Sequence variants of a nanobody against steroid Delta-isomerase

Target, steroid Delta-isomerase: MPDHVHMKNVLRRYVELFNAGDPAAVADLYADDAVIEDPVGKPPVTGRAAIEEFYTAAMSSGVRLALVGEPRASYADRAAMAFTARLPGLLIEGIEVMTFDEDGRVARMEAFWGPDDFGHPTGE

Starting nanobody, numbered sequentially: QLQLVESGGGLVQAGGSMRLSCAASGSKTTHLAGWHRQAPGKQRELVAAIMDRSTRYDDSVKGRFTISRDNTKNTVYLQMNSLKVEDTAVYYCARTTEYRPWNLYWGQGTQVTVSS

The predicted pose of the binder on its target:
Amino acid sequence: MPDHVHMKNVLRRYVELFNAGDPAAVADLYADDAVIEDPVGKPPVTGRAAIEEFYTAAMSSGVRLALVGEPRASYADRAAMAFTARLPGLLIEGIEVMTFDEDGRVARMEAFWGPDDFGHPTGE
Amino acid sequence: QLQLVESGGGLVQAGGSMRLSCAASGSKTTHLAGWHRQAPGKQRELVAAIMDRSTRYDDSVKGRFTISRDNTKNTVYLQMNSLKVEDTAVYYCARTTEYRPWNLYWGQGTQVTVSS
């Protein structure tokens, strides 16, 4: 059963593994039938193979993640973080929520952002 | 492969207007589109972006530039009004068939020169 310390640690680990450029390692944080909504309201990414492809595409496009402040969690099965995603010439500011299963794997990831959350990577 | 053809650049006097166009080859819909610019010695920077009806403008162009799209022509436009000398740059169209700014296809760049 995940507790709030485990959930916060997974969010920190997620950022670290993402920036290490290892899509398989990021995908390993997820349950086999997990769902990504990124951004929320667009077609979801479901299952291990599609999730690994999702992270492969992000990493090969030069995306770098940074945590803004500390992850937050409570007593339920979810934790959230503010983040920035940096690409050449583009910064995205977003909120990410991860929902965990009983084994402590990510069952659902929801990222909240849209074009009005775009910015410049320098001076931010 | 998605190919982008940019047009509409050139020389214009300060205070003038210009419209850039970015046509995409084939029939594939691009979900996220944007215009970036690069002035000499500067990094390429986002000017405007559009996804569905949501738009985003750099503060330096807000109120003067308008991004729009015509899905029947698979074309994205940048209307530039009240041009300033500091708007001088090479403008690049960026488009993708994804819902994230990943796997971007870039146009060749079109020079916009604003003279005083």

All structures and effects of mutations are computed predictions, not measurements.

1. The mutant with K to T at position 28, Y to V at 99 and N to K at 103, modelled with the target, seemingly binds far more weakly than the starting nanobody. V99 trades target P43 for P39, K103 lacks the backbone hydrogen bond to target S61, and binder P101 leaves target L87. Position 28 makes no stable contact either way. The effects cannot be separated, and the start remains the current lead.

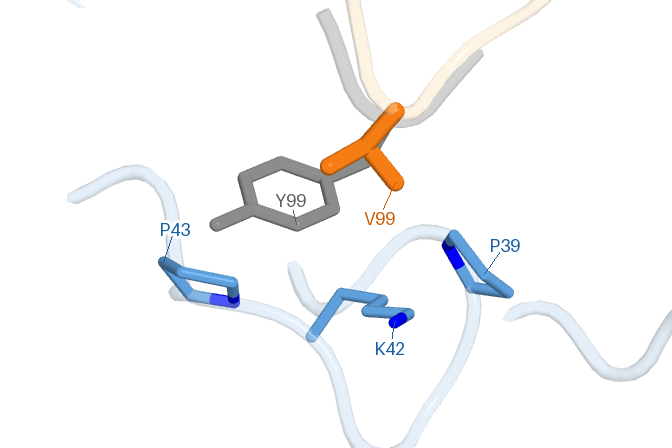
Y to V at position 99, with the old side chain gray, the new one orange, and target P39, K42 and P43 blue. Only one of the repeated predictions is pictured each time, with dashes for its possible hydrogen bonds; the text follows the consensus of the predictions, so the two can differ.

2. Carrying H to L at position 31, the nanobody is predicted to bind far more strongly. The CDR1 histidine has no lasting partner, whereas leucine meets target P39 and W113, plausibly suiting their nonpolar rings. The pose shifts: binder L32, H36 and L46 reach target L90, P88 and G89, respectively, while some contacts with target F118 and H120 disappear. This mutant becomes the current lead.

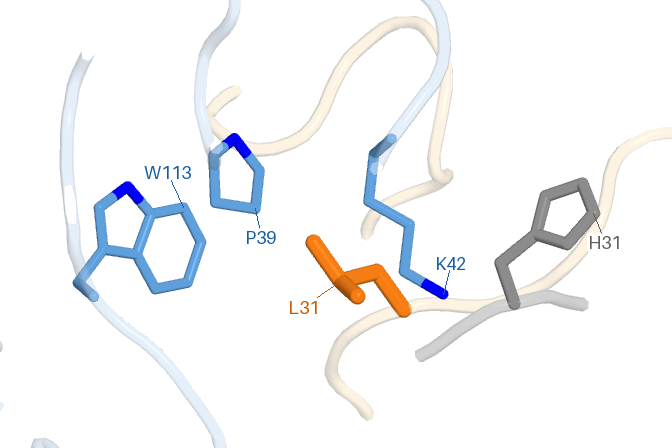
H to L at position 31, with target P39, K42 and W113.

3. With R to D at position 100, the predicted grip neither tightens nor loosens. In the shifted pose, R100 of CDR3 forms a salt bridge with target E53, while aspartate finds no partner. The bridge therefore appears dispensable. The mutation is not kept.

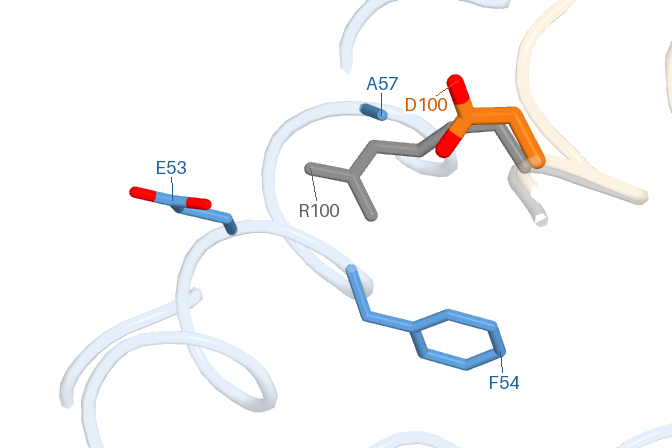
R to D at position 100, with target E53, F54 and A57.

4. The mutant with W to R at position 102 is modelled as a weaker binder and is dropped. The CDR3 tryptophan hydrogen-bonds to target D38 amid target F54, A58, V63, A85, L87, I92 and W113. Arginine forms a salt bridge with D38 but otherwise meets only target F83 and A85. Charge pairing apparently cannot replace a broad ring in this hydrophobic pocket.

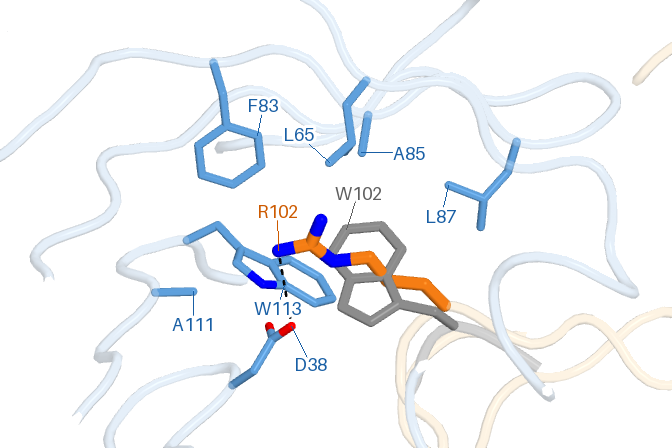
W to R at position 102, with target D38, F83, A85, L87 and W113.

5. Carrying L to M at position 32, the nanobody is expected to bind much like the current lead, which stands. This CDR1 side chain moves from target L90 and F118 to L87, I92 and W113, apparently an even exchange of hydrophobic partners.

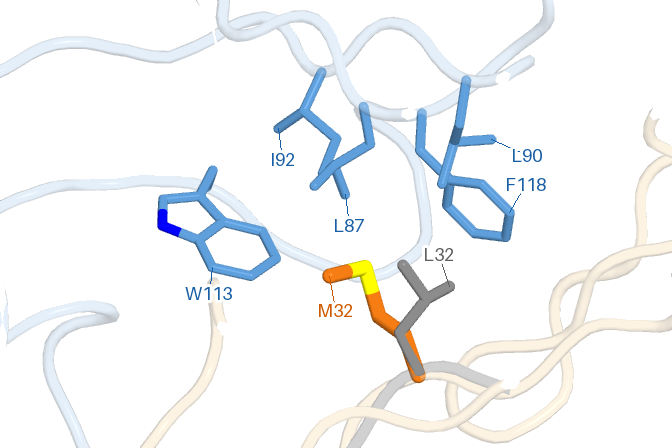
L to M at position 32, with target L87, L90, I92, W113 and F118.

6. With S to N at position 54, D to F at 58 and R to D at 100, the computed grip is about the same. In CDR2, N54 retains serine's contacts and adds a hydrogen bond to target D116, and F58 rests against target H120. D100 again loses target E53. The added contacts bring no net benefit, and the current lead stays.

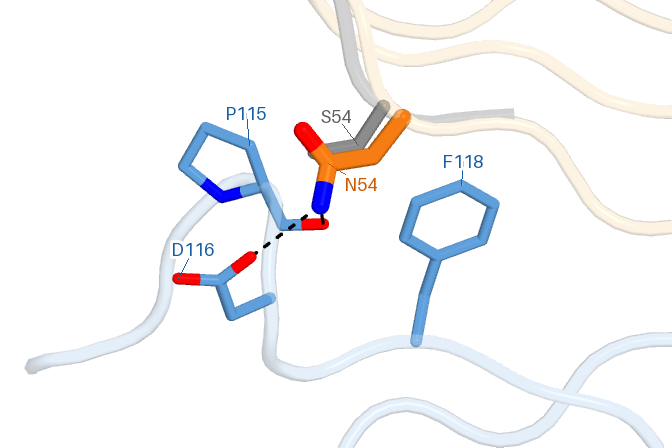
S to N at position 54, with target P115, D116 and F118.

7. The mutant with M to L at position 51, as modelled, seems no different as a binder and is not kept. Leucine preserves this CDR2 residue's contacts with target W113, P115 and F118 while losing G114, suggesting that a similarly sized aliphatic chain suffices.

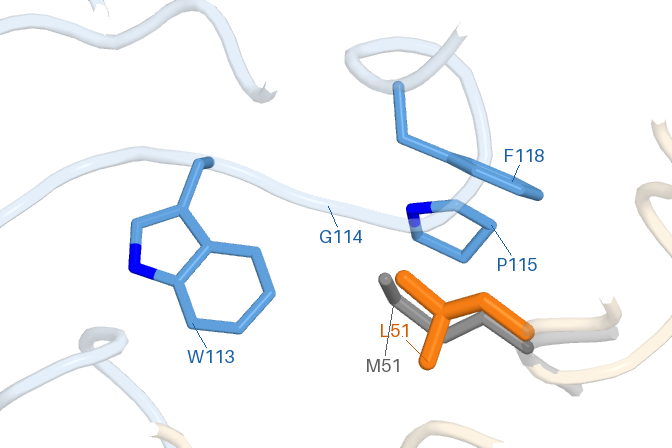
M to L at position 51, with target W113, G114, P115 and F118.

8. Carrying A to V at position 49, S to V at 54 and W to R at 102, the nanobody is predicted to bind far more weakly than the current lead. V49 loses target L90, V54 lacks the hydroxyl to bond with the target P115 backbone, and R102 again abandons most pocket contacts. The setback exceeds that of R102 alone, so the CDR2 mutations probably add a cost. All are discarded.

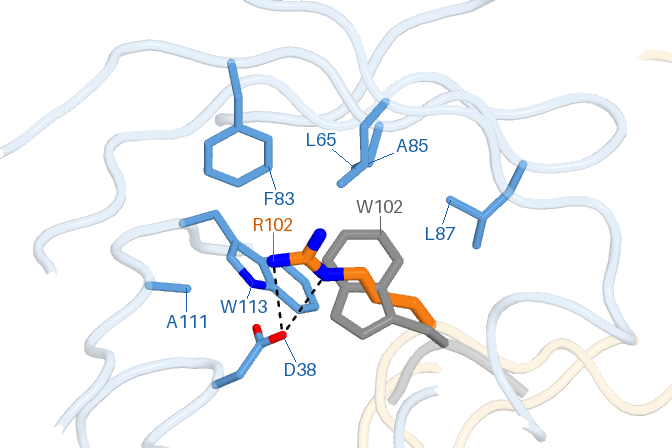
W to R at position 102, with target D38, F83, A85, L87 and W113.

9. With L to I at position 31, R to H at 100 and P to R at 101, the predicted grip loosens greatly. I31 loses target P39 and W113, H100 trades target E53 for F54, and R101 gives up proline's contacts with target P39, F54 and W113. Uncovering this nonpolar patch is a likely cause, though no mutation is isolated. The current lead stands.

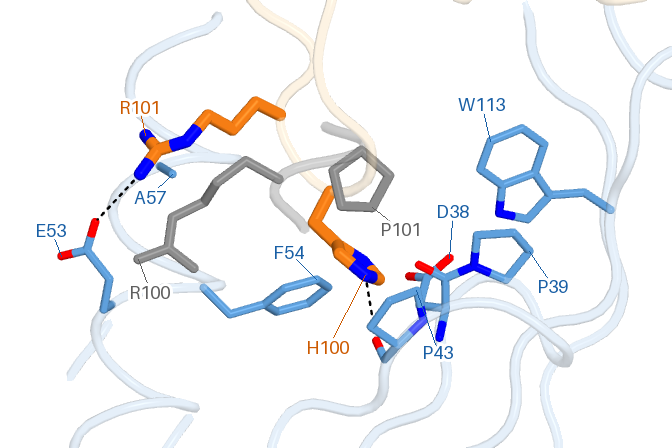
P to R at position 101 and R to H at 100, with target P39, E53, F54 and W113.

10. The mutant with I to T at position 50 is modelled as binding about equally well and is set aside. Either CDR2 residue only grazes target F118, so little seems to depend on hydrophobicity here.

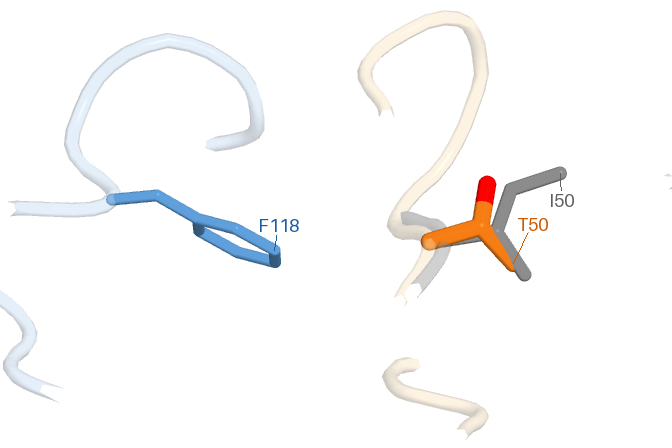
I to T at position 50, with target F118.

11. Carrying M to F at position 51, the nanobody is expected to bind far more weakly, and the current lead stays. Like the tolerated leucine, phenylalanine keeps target W113, P115 and F118 and loses G114, so these contacts do not explain the result. Binder R56 also leaves target G119, and the rigid, bulkier ring may disturb how CDR2 sits.

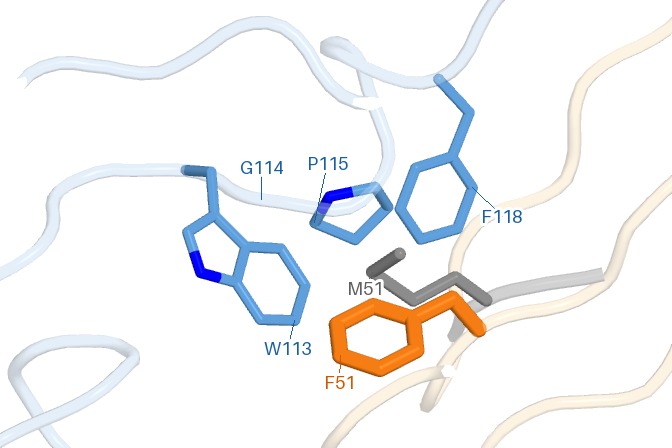
M to F at position 51, with target W113, G114, P115 and F118.

12. With N to D at position 103, the computed grip holds steady. Both CDR3 residues lie against target A57 and hydrogen-bond to target S61, so the similarly shaped aspartate seems to fit despite its charge. It is not carried forward.

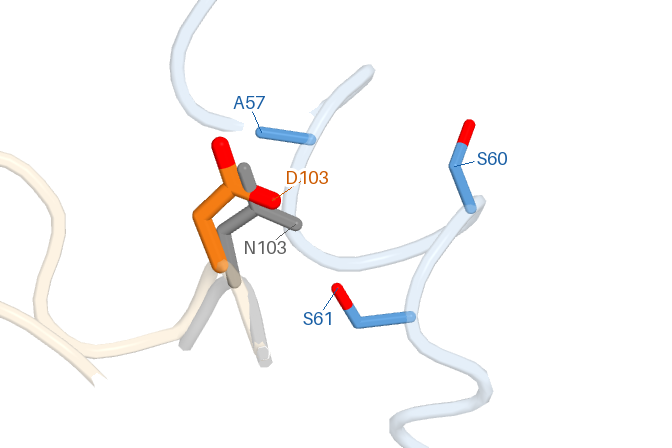
N to D at position 103, with target A57, S60 and S61.

13. The mutant with K to S at position 28, R to L at 56 and N to K at 103, modelled with the target, seemingly binds more strongly. L56 in CDR2 gives up a hydrogen bond to the target F118 backbone but lies along F118, G119 and now H120. K103 bonds to target S60 instead of S61, and S28 remains without a stable partner. Binder S54 and the W102 backbone gain hydrogen bonds to target D116 and S61, respectively. Both loops may sit better, although no single mutation can be credited. This becomes the current lead.

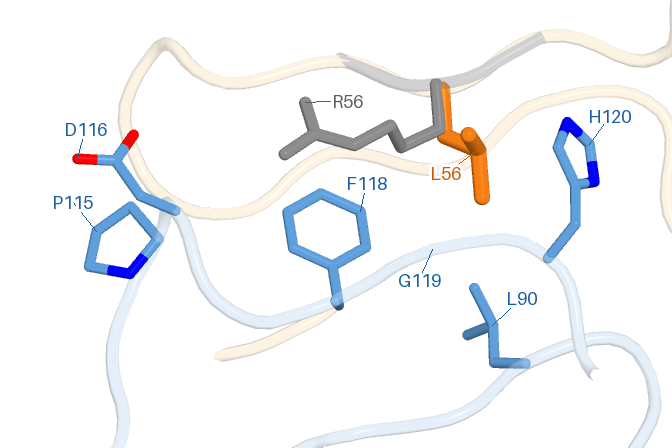
R to L at position 56, with target D116, F118, G119 and H120.

14. Carrying Y to H at position 57, the nanobody is predicted to match the current lead, which stands. This CDR2 residue hydrogen-bonds to target H120 through its own backbone, which presumably explains why the side chain can change.

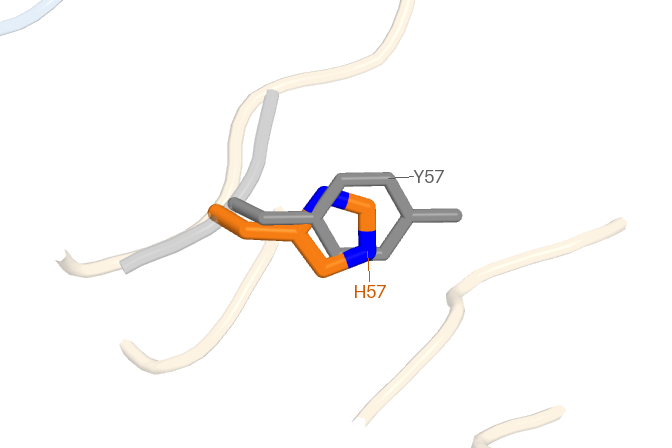
Y to H at position 57, with no target residue near enough to be drawn.

15. With R to D at position 53, Y to K at 99 and R to D at 100, the predicted grip is essentially unchanged. Position 53 has no regular partner before or after, K99 loses target P43, and D100 merely brushes target A57 instead of pairing with E53. The lost contacts appear peripheral. None of the mutations is kept.

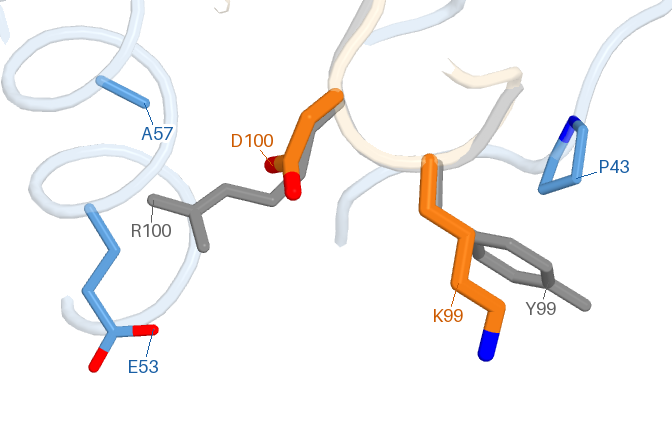
R to D at position 100 and Y to K at 99, with target P43, E53 and A57.

16. The mutant with I to D at position 50, as modelled, seems no different as a binder and is not adopted. Aspartate, like isoleucine and threonine, only skims target F118, probably too lightly for its charge to matter at the interface.

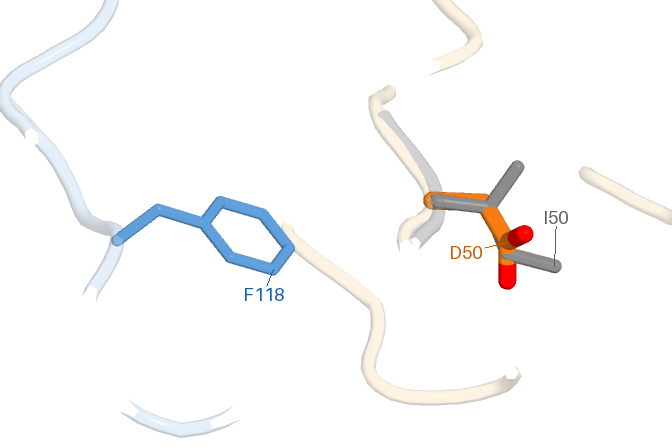
I to D at position 50, with target F118.

17. Carrying A to M at position 49, P to I at 101 and W to I at 102, the nanobody is predicted to bind far more weakly than the current lead. M49 adds target F118, but I101 trades target P39 and F54 for D38. I102 loses the hydrogen bond to target D38 and keeps only A58 and L87 of the pocket. An underfilled pocket plausibly contributes, though the effects are not separable. All are discarded.

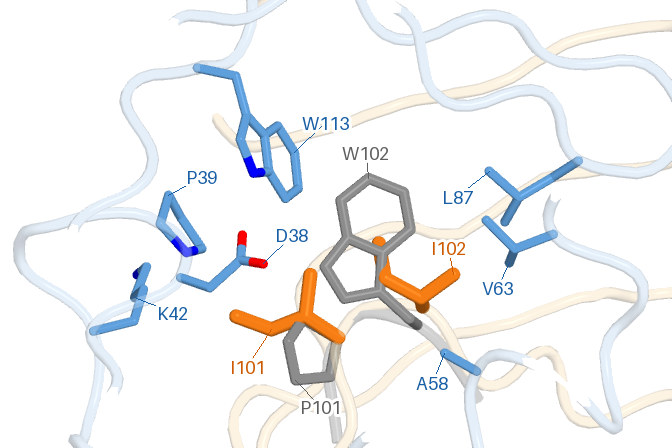
W to I at position 102 and P to I at 101, with target D38, P39, A58, V63, L87 and W113.

The best design is mutant 13, predicted to bind far more strongly than the start, with a confidently modelled interface. It carries K to S at position 28, H to L at 31, R to L at 56 and N to K at 103.

Final sequence: QLQLVESGGGLVQAGGSMRLSCAASGSSTTLLAGWHRQAPGKQRELVAAIMDRSTLYDDSVKGRFTISRDNTKNTVYLQMNSLKVEDTAVYYCARTTEYRPWKLYWGQGTQVTVSS

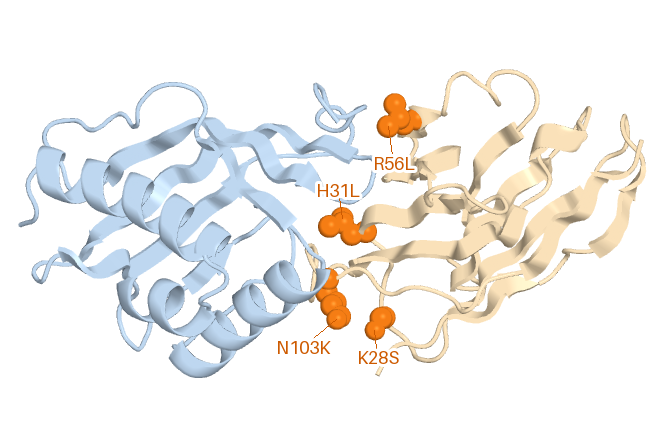
The final complex, with the target pale blue, the nanobody pale orange and side chains that differ from the start as orange spheres.

The predictions favor close hydrophobic coverage around target W113. On the binder, this means leucine at 31, probably proline at 101 against target P39 and F54, and tryptophan at 102 to fill the pocket while hydrogen-bonding to target D38. Methionine or leucine suits binder positions 32 and 51, and a small hydrogen-bond donor appears to suit 54. Binder L56 and K103 are favored as a set with S28. Binder positions 50, 57 and 100 tolerate the single substitutions tried, and the salt bridge to target E53 seems optional. The predictions disfavor histidine at 31, phenylalanine at 51, arginine at 102, and combinations that strip nonpolar contacts from 101 or 102.